# A Nanobody on Mannose-1-phosphate Guanylyltransferase 1

The target is bacterial mannose-1-phosphate guanylyltransferase 1, possibly a single domain of it: MESSQNGIYLEVGKRPWGEYYVLQDEEYFKLKKIVVNPGQRLSYQYHFKRQEFWTVVKGNAVVTLEGEEHLLGYGESIFIPREAKHRIENRSSETLEFVEVQTGSYFGEDDIVRIEDDYQRD

The binder is a nanobody, numbered, like the target, sequentially along the chain shown: QVQLVESGGGLVQAGGSLRLSCAVSGRTFSIYQMGWFRQAPGKEREFVATISVKRGIKLYADSVKGRFTISRDTAKNMVFLQMNSLKIEDTALYYCAVEVRLSDSEYDDDDYEKYWGQGTQVTVSS

Backbone model:
Amino acid sequence: MESSQNGIYLEVGKRPWGEYYVLQDEEYFKLKKIVVNPGQRLSYQYHFKRQEFWTVVKGNAVVTLEGEEHLLGYGESIFIPREAKHRIENRSSETLEFVEVQTGSYFGEDDIVRIEDDYQRD
Amino acid sequence: QVQLVESGGGLVQAGGSLRLSCAVSGRTFSIYQMGWFRQAPGKEREFVATISVKRGIKLYADSVKGRFTISRDTAKNMVFLQMNSLKIEDTALYYCAVEVRLSDSEYDDDDYEKYWGQGTQVTVSS
Repeated sequence: MESSQNGIYLEVGKRPWGEYYVLQDEEYFKLKKIVVNPGQRLSYQYHFKRQEFWTVVKGNAVVTLEGEEHLLGYGESIFIPREAKHRIENRSSETLEFVEVQTGSYFGEDDIVRIEDDYQRD
Repeated sequence: QVQLVESGGGLVQAGGSLRLSCAVSGRTFSIYQMGWFRQAPGKEREFVATISVKRGIKLYADSVKGRFTISRDTAKNMVFLQMNSLKIEDTALYYCAVEVRLSDSEYDDDDYEKYWGQGTQVTVSS
């Protein structure tokens, strides 16, 4: 259910791990702000036809990129190449916010391979 | 919930073929993507192939491209993996997996439920 408080956002979504805010959705790029709740992490995944640029705008992130951990604080960025396995995690007690720019030839969710997901159901 | 039952594994000589099947039951209408992963002893589980339900887009790991073919039978909620030109390094426990979309949003890349089968063993001998 979308909130009436979307304002400048095309879509706002709330999830167990946090929230997402869609700012731009164009044929040639997408722009989102992602909020990750304390102690939460997103799926370990990669995609074939797009790359992503992540910039931390609040809090601290642990980004796993191809198995290597990168610590990112406010104003720091990381590039996620196509086919690179990646995950972002908030290991702190404070909220993490980062901005994600997607560029590439295809942005559909069926281009994603998810390797690990903390929210699996049996 | 979703239940997955794999079949078709076994022992085969290098260069041979096997066809894996996975029957999917339960709440299947929200399944977004179906596929196969594998895990050899002492190694991480690795991606093999997926097929999307809506558009039929097929993705393959580089190590299997040109040798393996993923397909599905929509009416029977089944997914298949045809494995040709098998190599010793293809030996692994092969898992069927499905991803269920929790919402209609095309912007939510990270909030899926993933369900796994128990696996079927493929052993390739020289």

Every structure and effect described here was computed, not measured; each is likely but remains unverified.

## 1. Ser105→Tyr and Glu113→Arg

Both mutations fell in CDR3. The binder's Ser105 hydrogen-bonded to the target's Glu11 and Tyr20, while its Glu113 sat at the margin, near the target's Asp117 and Arg121. Together the changes were predicted to be strongly harmful, and the starting design remained the best. The model could no longer place the binder with confidence. Tyrosine is far bulkier than serine and may have crowded the spot, though the pair leaves the two effects unseparated.

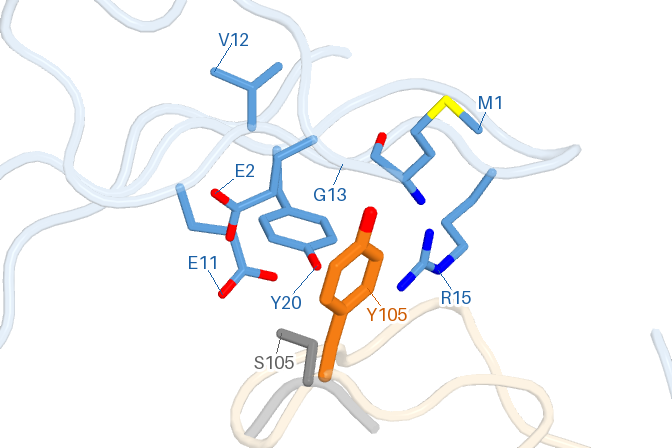
Ser105→Tyr, laid onto the earlier design's pose, with the old side chain in gray, the new one in orange and target residues, including Glu11, Arg15 and Tyr20, in blue. Dashes in these pictures mark polar contacts in a single prediction; the discussion ignores those that don't recur across predictions.

## 2. Arg101→Tyr

This trial changed one CDR3 residue. The binder's Arg101 formed a salt bridge with the target's Glu109. Replacing it was predicted to be strongly harmful, so the mutation was dropped. No reliable placement emerged for the variant. Tyrosine lacks arginine's positive charge, which probably suited the acidic Glu109.

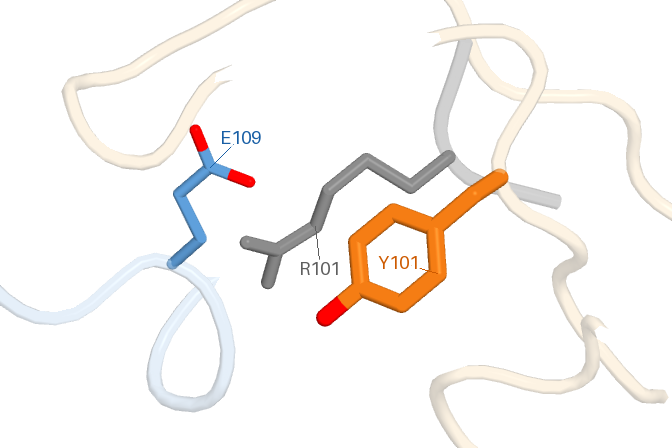
Arg101→Tyr beside the target's Glu109.

## 3. Ser52→Thr, Tyr107→Phe and Asp110→Gly

In CDR2, the binder's Ser52 touched and hydrogen-bonded to the target's Asp110. In CDR3, its Tyr107 lay against the target's Glu11, Tyr20, Val22 and Asp25, with a hydrogen bond to Asp25 and a backbone one to Lys32. The binder's Asp110 touched Leu42 and hydrogen-bonded to Gln45. The model expected the triple change to be severely harmful, and the starting design stood. The binding pose became uncertain. Glycine has no side chain with which to replace aspartate's contacts, a possible cause among three.

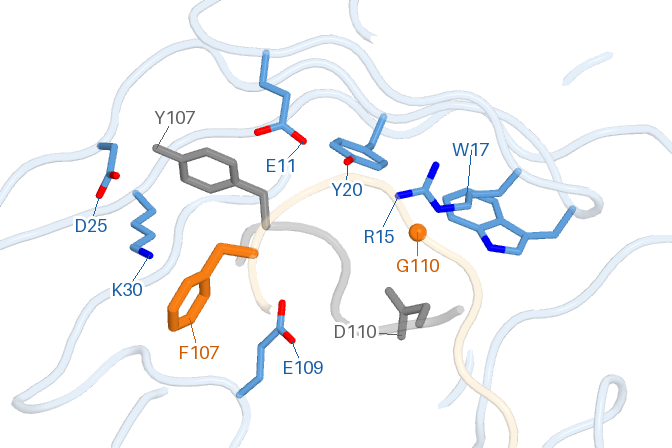
Tyr107→Phe and Asp110→Gly, laid onto the earlier design's pose, near target residues including Glu11, Tyr20, Asp25 and Lys30.

## 4. Gln33→Asn and Tyr107→Asp

The binder's Gln33, in CDR1, made only marginal contact with the target's Glu109, Asp110 and Ile112. Tyr107 was the well-buried CDR3 residue described in the previous trial. This pair, too, was predicted to be strongly harmful and was not kept. Again the model settled on no dependable pose. Aspartate at 107 would have brought a negative charge towards the target's Glu11 and Asp25, a plausible source of repulsion.

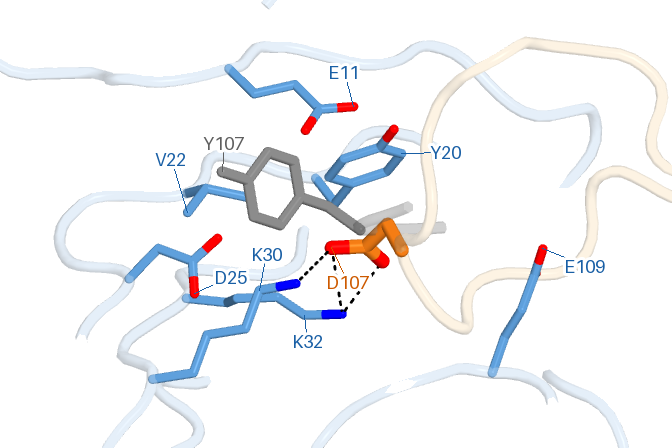
Tyr107→Asp among target residues including Glu11, Tyr20, Val22, Asp25 and Lys32.

## 5. Leu59→His

The binder's Leu59, in CDR2, rested against the target's Phe48 and Asp111. On its own, the histidine mutation was predicted to be harmful, though less drastically than the earlier changes, and the starting design was retained. The variant's contacts could not be assigned with confidence. Histidine is more polar than leucine, so it was probably a poorer partner for Phe48.

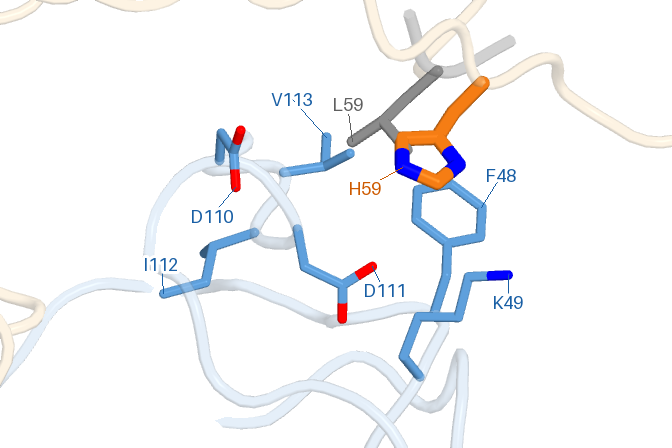
Leu59→His near the target's Phe48, Lys49, Asp110 and Asp111.

## 6. Leu59→Phe and Asp109→Thr

Leu59 was tested again, now alongside CDR3. There the binder's Asp109 formed salt bridges with the target's Lys32 and Arg50 and touched Ile112, but also lay close to the like-charged Glu52 and Glu100. The combination was predicted to be strongly harmful and went no further. With the pose unsettled, the contacts do not show which mutation was responsible.

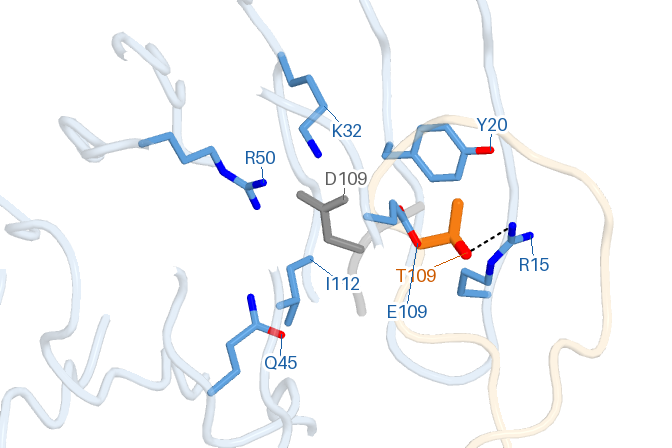
Asp109→Thr near target residues including Lys32, Arg50, Glu109 and Ile112.

## 7. Tyr112→Trp and Lys114→Gly

Both residues belong to CDR3. The binder's Tyr112 hydrogen-bonded to the target's Glu109 and lay against Glu109 and Arg114; its Lys114 side chain hydrogen-bonded to the backbone of the target's Arg114. A large harmful effect was predicted for the pair, leaving the starting design in place. The modelled interface lost its definition. Tryptophan's extra bulk may have fitted poorly, but the glycine could equally have contributed.

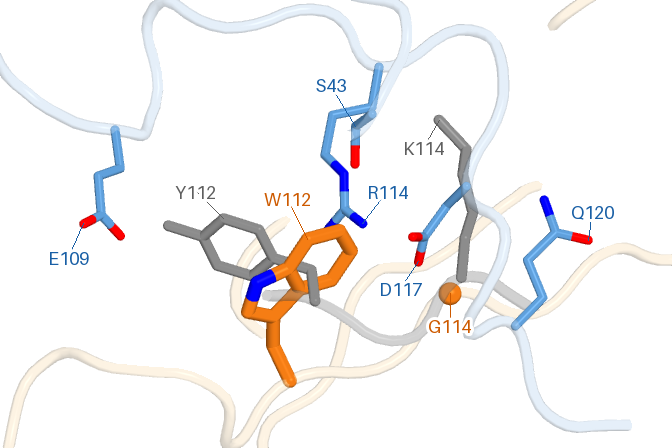
Tyr112→Trp and Lys114→Gly, laid onto the earlier design's pose, near target residues including Glu109, Arg114 and Asp117.

## 8. Ile57→Phe and Lys114→Gln

The binder's Ile57, in CDR2, touched the target's Tyr106. Lys114 made the backbone-directed hydrogen bond to the target's Arg114 just described. This pair was predicted to be harmless, giving no real gain or loss, and was not carried forward. Phe57 reached the target's Lys49, Tyr106, Asp110 and Asp111, whereas Gln114 made only slight contact with Arg114. The larger aromatic surface may have offset the lost hydrogen bond.

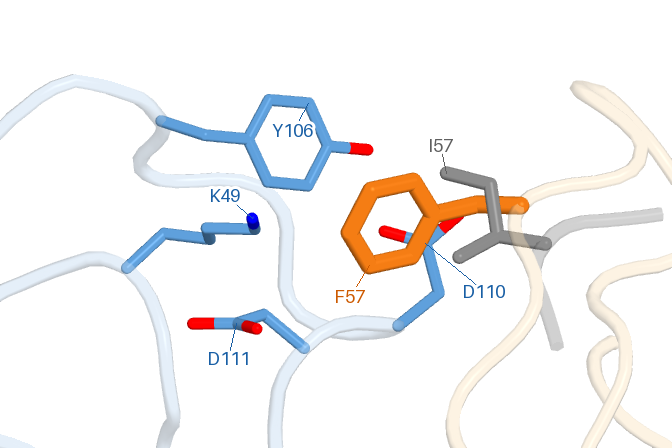
Ile57→Phe beside the target's Lys49, Tyr106, Asp110 and Asp111.

## 9. Tyr107→Ser and Lys114→Ser

Here two CDR3 residues became serine: Tyr107, with its broad contacts from the target's Glu11 to Asp25, and Lys114, bonded to the backbone of Arg114. The prediction was strongly harmful, and the starting design still led. No trustworthy pose was obtained. Serine is too small to cover the surface that tyrosine covered, which may explain much of the loss.

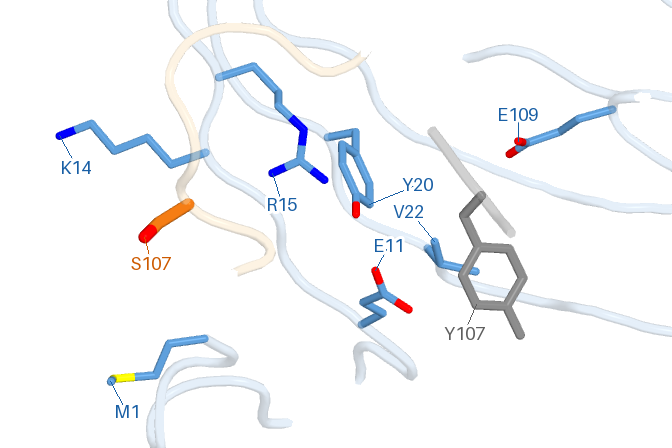
Tyr107→Ser, laid onto the earlier design's pose, near target residues including Glu11, Arg15, Tyr20 and Val22.

## 10. Tyr32→Phe, Asp110→Asn and Glu113→Ile

The binder's Tyr32, in CDR1, lay against the target's Glu109 and Asp110 and hydrogen-bonded to their backbone. In CDR3, its Asp110 touched Leu42 and bonded to Gln45, while Glu113 was marginal. The trio was predicted to be helpful, and all three mutations were carried forward. Phe32 kept its packing without the hydrogen bonds, Asn110 kept Leu42 and bonded to the backbone of Ser43, and Ile113 met Gln120. Removing two negative charges may have suited the acidic parts of this target, but the three contributions cannot be separated.

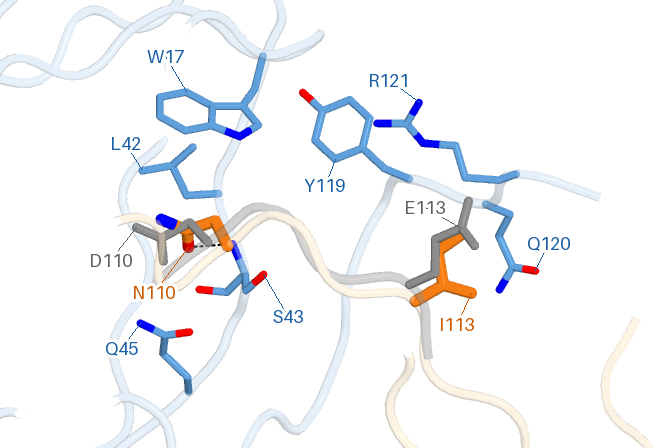
Asp110→Asn and Glu113→Ile near target residues including Leu42, Ser43, Gln45, Gln120 and Arg121.

## 11. Tyr107→Met and Asp109→Pro

In the best design so far, the binder's Tyr107 retained its earlier contacts and added a backbone hydrogen bond to the target's Glu109. Asp109 paired with Arg50, touched Ile112 and made a backbone hydrogen bond to Arg114, yet remained near Glu52 and Glu100. Changing both was predicted to be helpful, and the pair was adopted. Met107 kept the packing and the backbone bond to Lys32; Pro109 kept only its backbone bond. The salt bridge from the binder's Arg101 to Glu109 disappeared. Relief from like-charge repulsion at 109 is one possible reason.

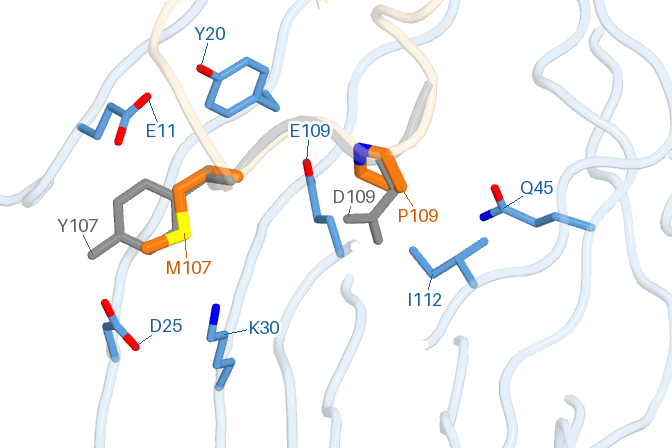
Tyr107→Met and Asp109→Pro near target residues including Glu11, Tyr20, Asp25, Glu109 and Ile112.

## 12. Pro109→Asp and Asn110→Asp

This trial restored the starting residues at two CDR3 positions. The binder's Pro109 had its backbone bond to the target's Arg114; Asn110 touched Leu42 and hydrogen-bonded to Ser43. The reversal was predicted to be harmful, so proline and asparagine stayed. Asp109 regained Arg50 and Ile112 but sat near Glu52 and Glu109, while Asp110 matched asparagine's contacts. Renewed repulsion at 109 fits the result, although both positions changed.

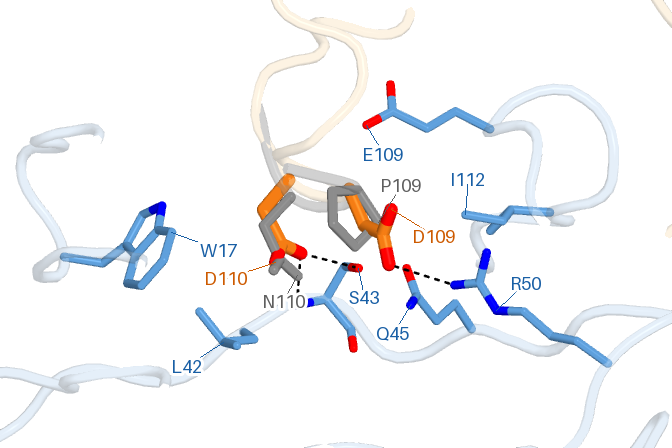
Pro109→Asp and Asn110→Asp near target residues including Leu42, Ser43, Arg50, Glu109 and Ile112.

## 13. Glu99→Ser and Ile113→Asn

The binder's Glu99, in CDR3, touched the target's Arg114 and formed a salt bridge with it; Ile113, near the end of the same loop, lay against Tyr119. Substituting both was predicted to be strongly harmful, and neither change was kept. The model lost its confident placement. Serine cannot supply glutamate's charge for Arg114, and asparagine is less hydrophobic than isoleucine; either could have mattered.

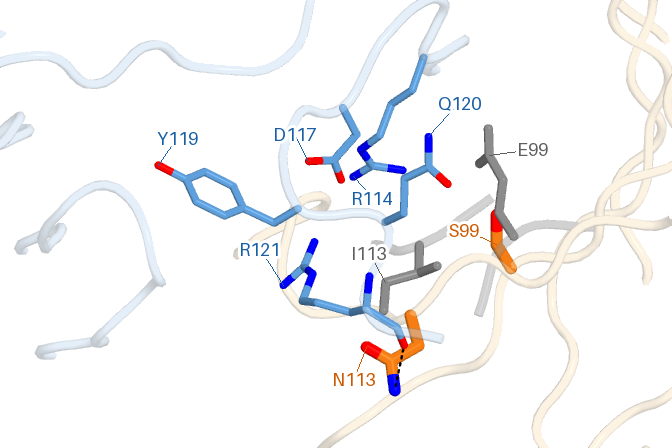
Ile113→Asn and Glu99→Ser near the target's Arg114, Asp117, Tyr119, Gln120 and Arg121.

## 14. Asp111→Asn

The binder's Asp111, in CDR3, touched the target's Arg15 and formed a salt bridge with it. This single mutation was predicted to be helpful and became part of the best design so far. Asn111 itself held no steady contact. Nearby, Pro109 settled against the target's Trp17 and Tyr20, and Met107 shifted from Glu11 and Tyr20 towards Lys32. The gain may therefore lie in a rearranged loop, since the contacts at 111 do not explain it.

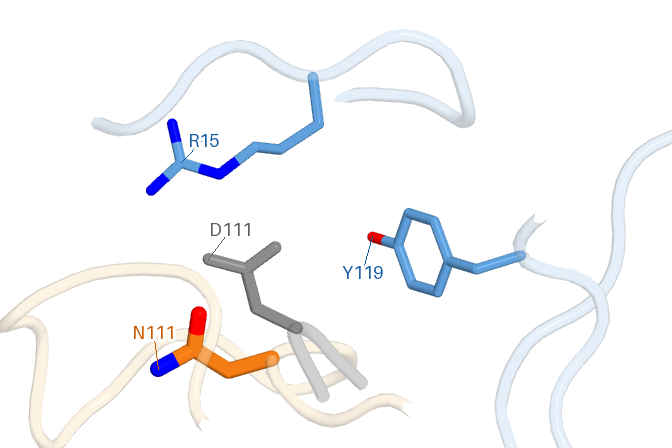
Asp111→Asn near the target's Arg15 and Tyr119.

## 15. Ile57→His and Glu106→Asp

The binder's Ile57, in CDR2, now touched the target's Asp110, and Glu106, in CDR3, lay at the margin near Glu109. The pair was predicted to be helpful, and both mutations were kept. His57 still met Asp110, and Asp106 stayed marginal. Tyr112 gained a hydrogen bond to Glu109, while Gln33 lost one to Arg114. Histidine, polar and able to carry a positive charge, may suit Asp110 better than isoleucine, though Glu106→Asp was not tested apart.

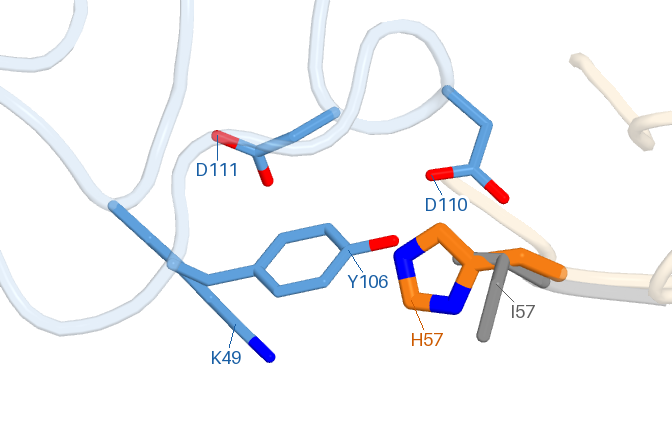
Ile57→His near the target's Lys49, Tyr106, Asp110 and Asp111.

## The final design

The overall best design was the one from the last trial, predicted to be far better than the start. It carries Tyr32→Phe, Ile57→His, Glu106→Asp, Tyr107→Met, Asp109→Pro, Asp110→Asn, Asp111→Asn and Glu113→Ile: QVQLVESGGGLVQAGGSLRLSCAVSGRTFSIFQMGWFRQAPGKEREFVATISVKRGHKLYADSVKGRFTISRDTAKNMVFLQMNSLKIEDTALYYCAVEVRLSDSDMDPNNYIKYWGQGTQVTVSS

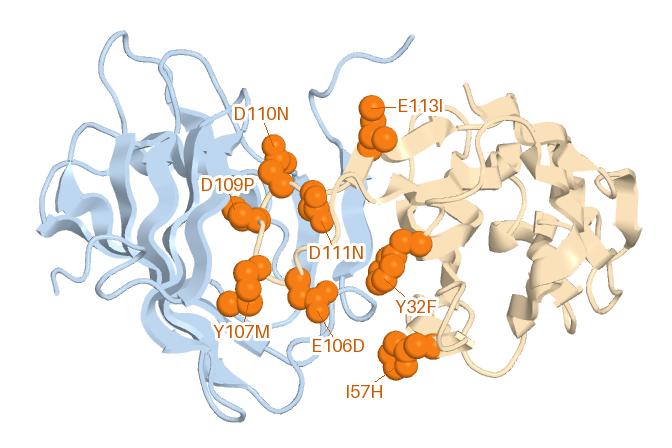
The whole final complex, with the target in pale blue, the binder in pale orange and the side chains that differ from the start as orange spheres.

## What this target wants from a binder

The predictions favor a CDR3 that carries most of the interface, supported by CDR2. At 107 they favor a side chain long enough to cover Val22, Asp25 and Lys32 of the target: methionine served well alongside Pro109, whereas serine and aspartate fared badly, each in a pair. Proline at 109 and asparagine at 110 look better than aspartates, but were never tested singly. Asparagine at 111 has clearer support, having been tested alone.

Arginine at 101 is worth keeping, since tyrosine alone was strongly harmful. Yet its salt bridge vanished from a better design, so that contact may not be the whole reason. Leucine at 59 should stay hydrophobic; histidine alone was harmful, and phenylalanine failed only in company. Position 57 seems more tolerant, with histidine favored near Asp110.

At 113, isoleucine is favored over arginine or asparagine, though always on combined evidence. Similar doubt covers keeping Ser105, Glu99, Tyr112 and Lys114, whose replacements were tested only alongside others; glutamine at 114 was tolerated with Phe57. Above all, the predictions advise against adding negative charge near the target's acidic residues, and against judging a mutation only by the contacts it loses.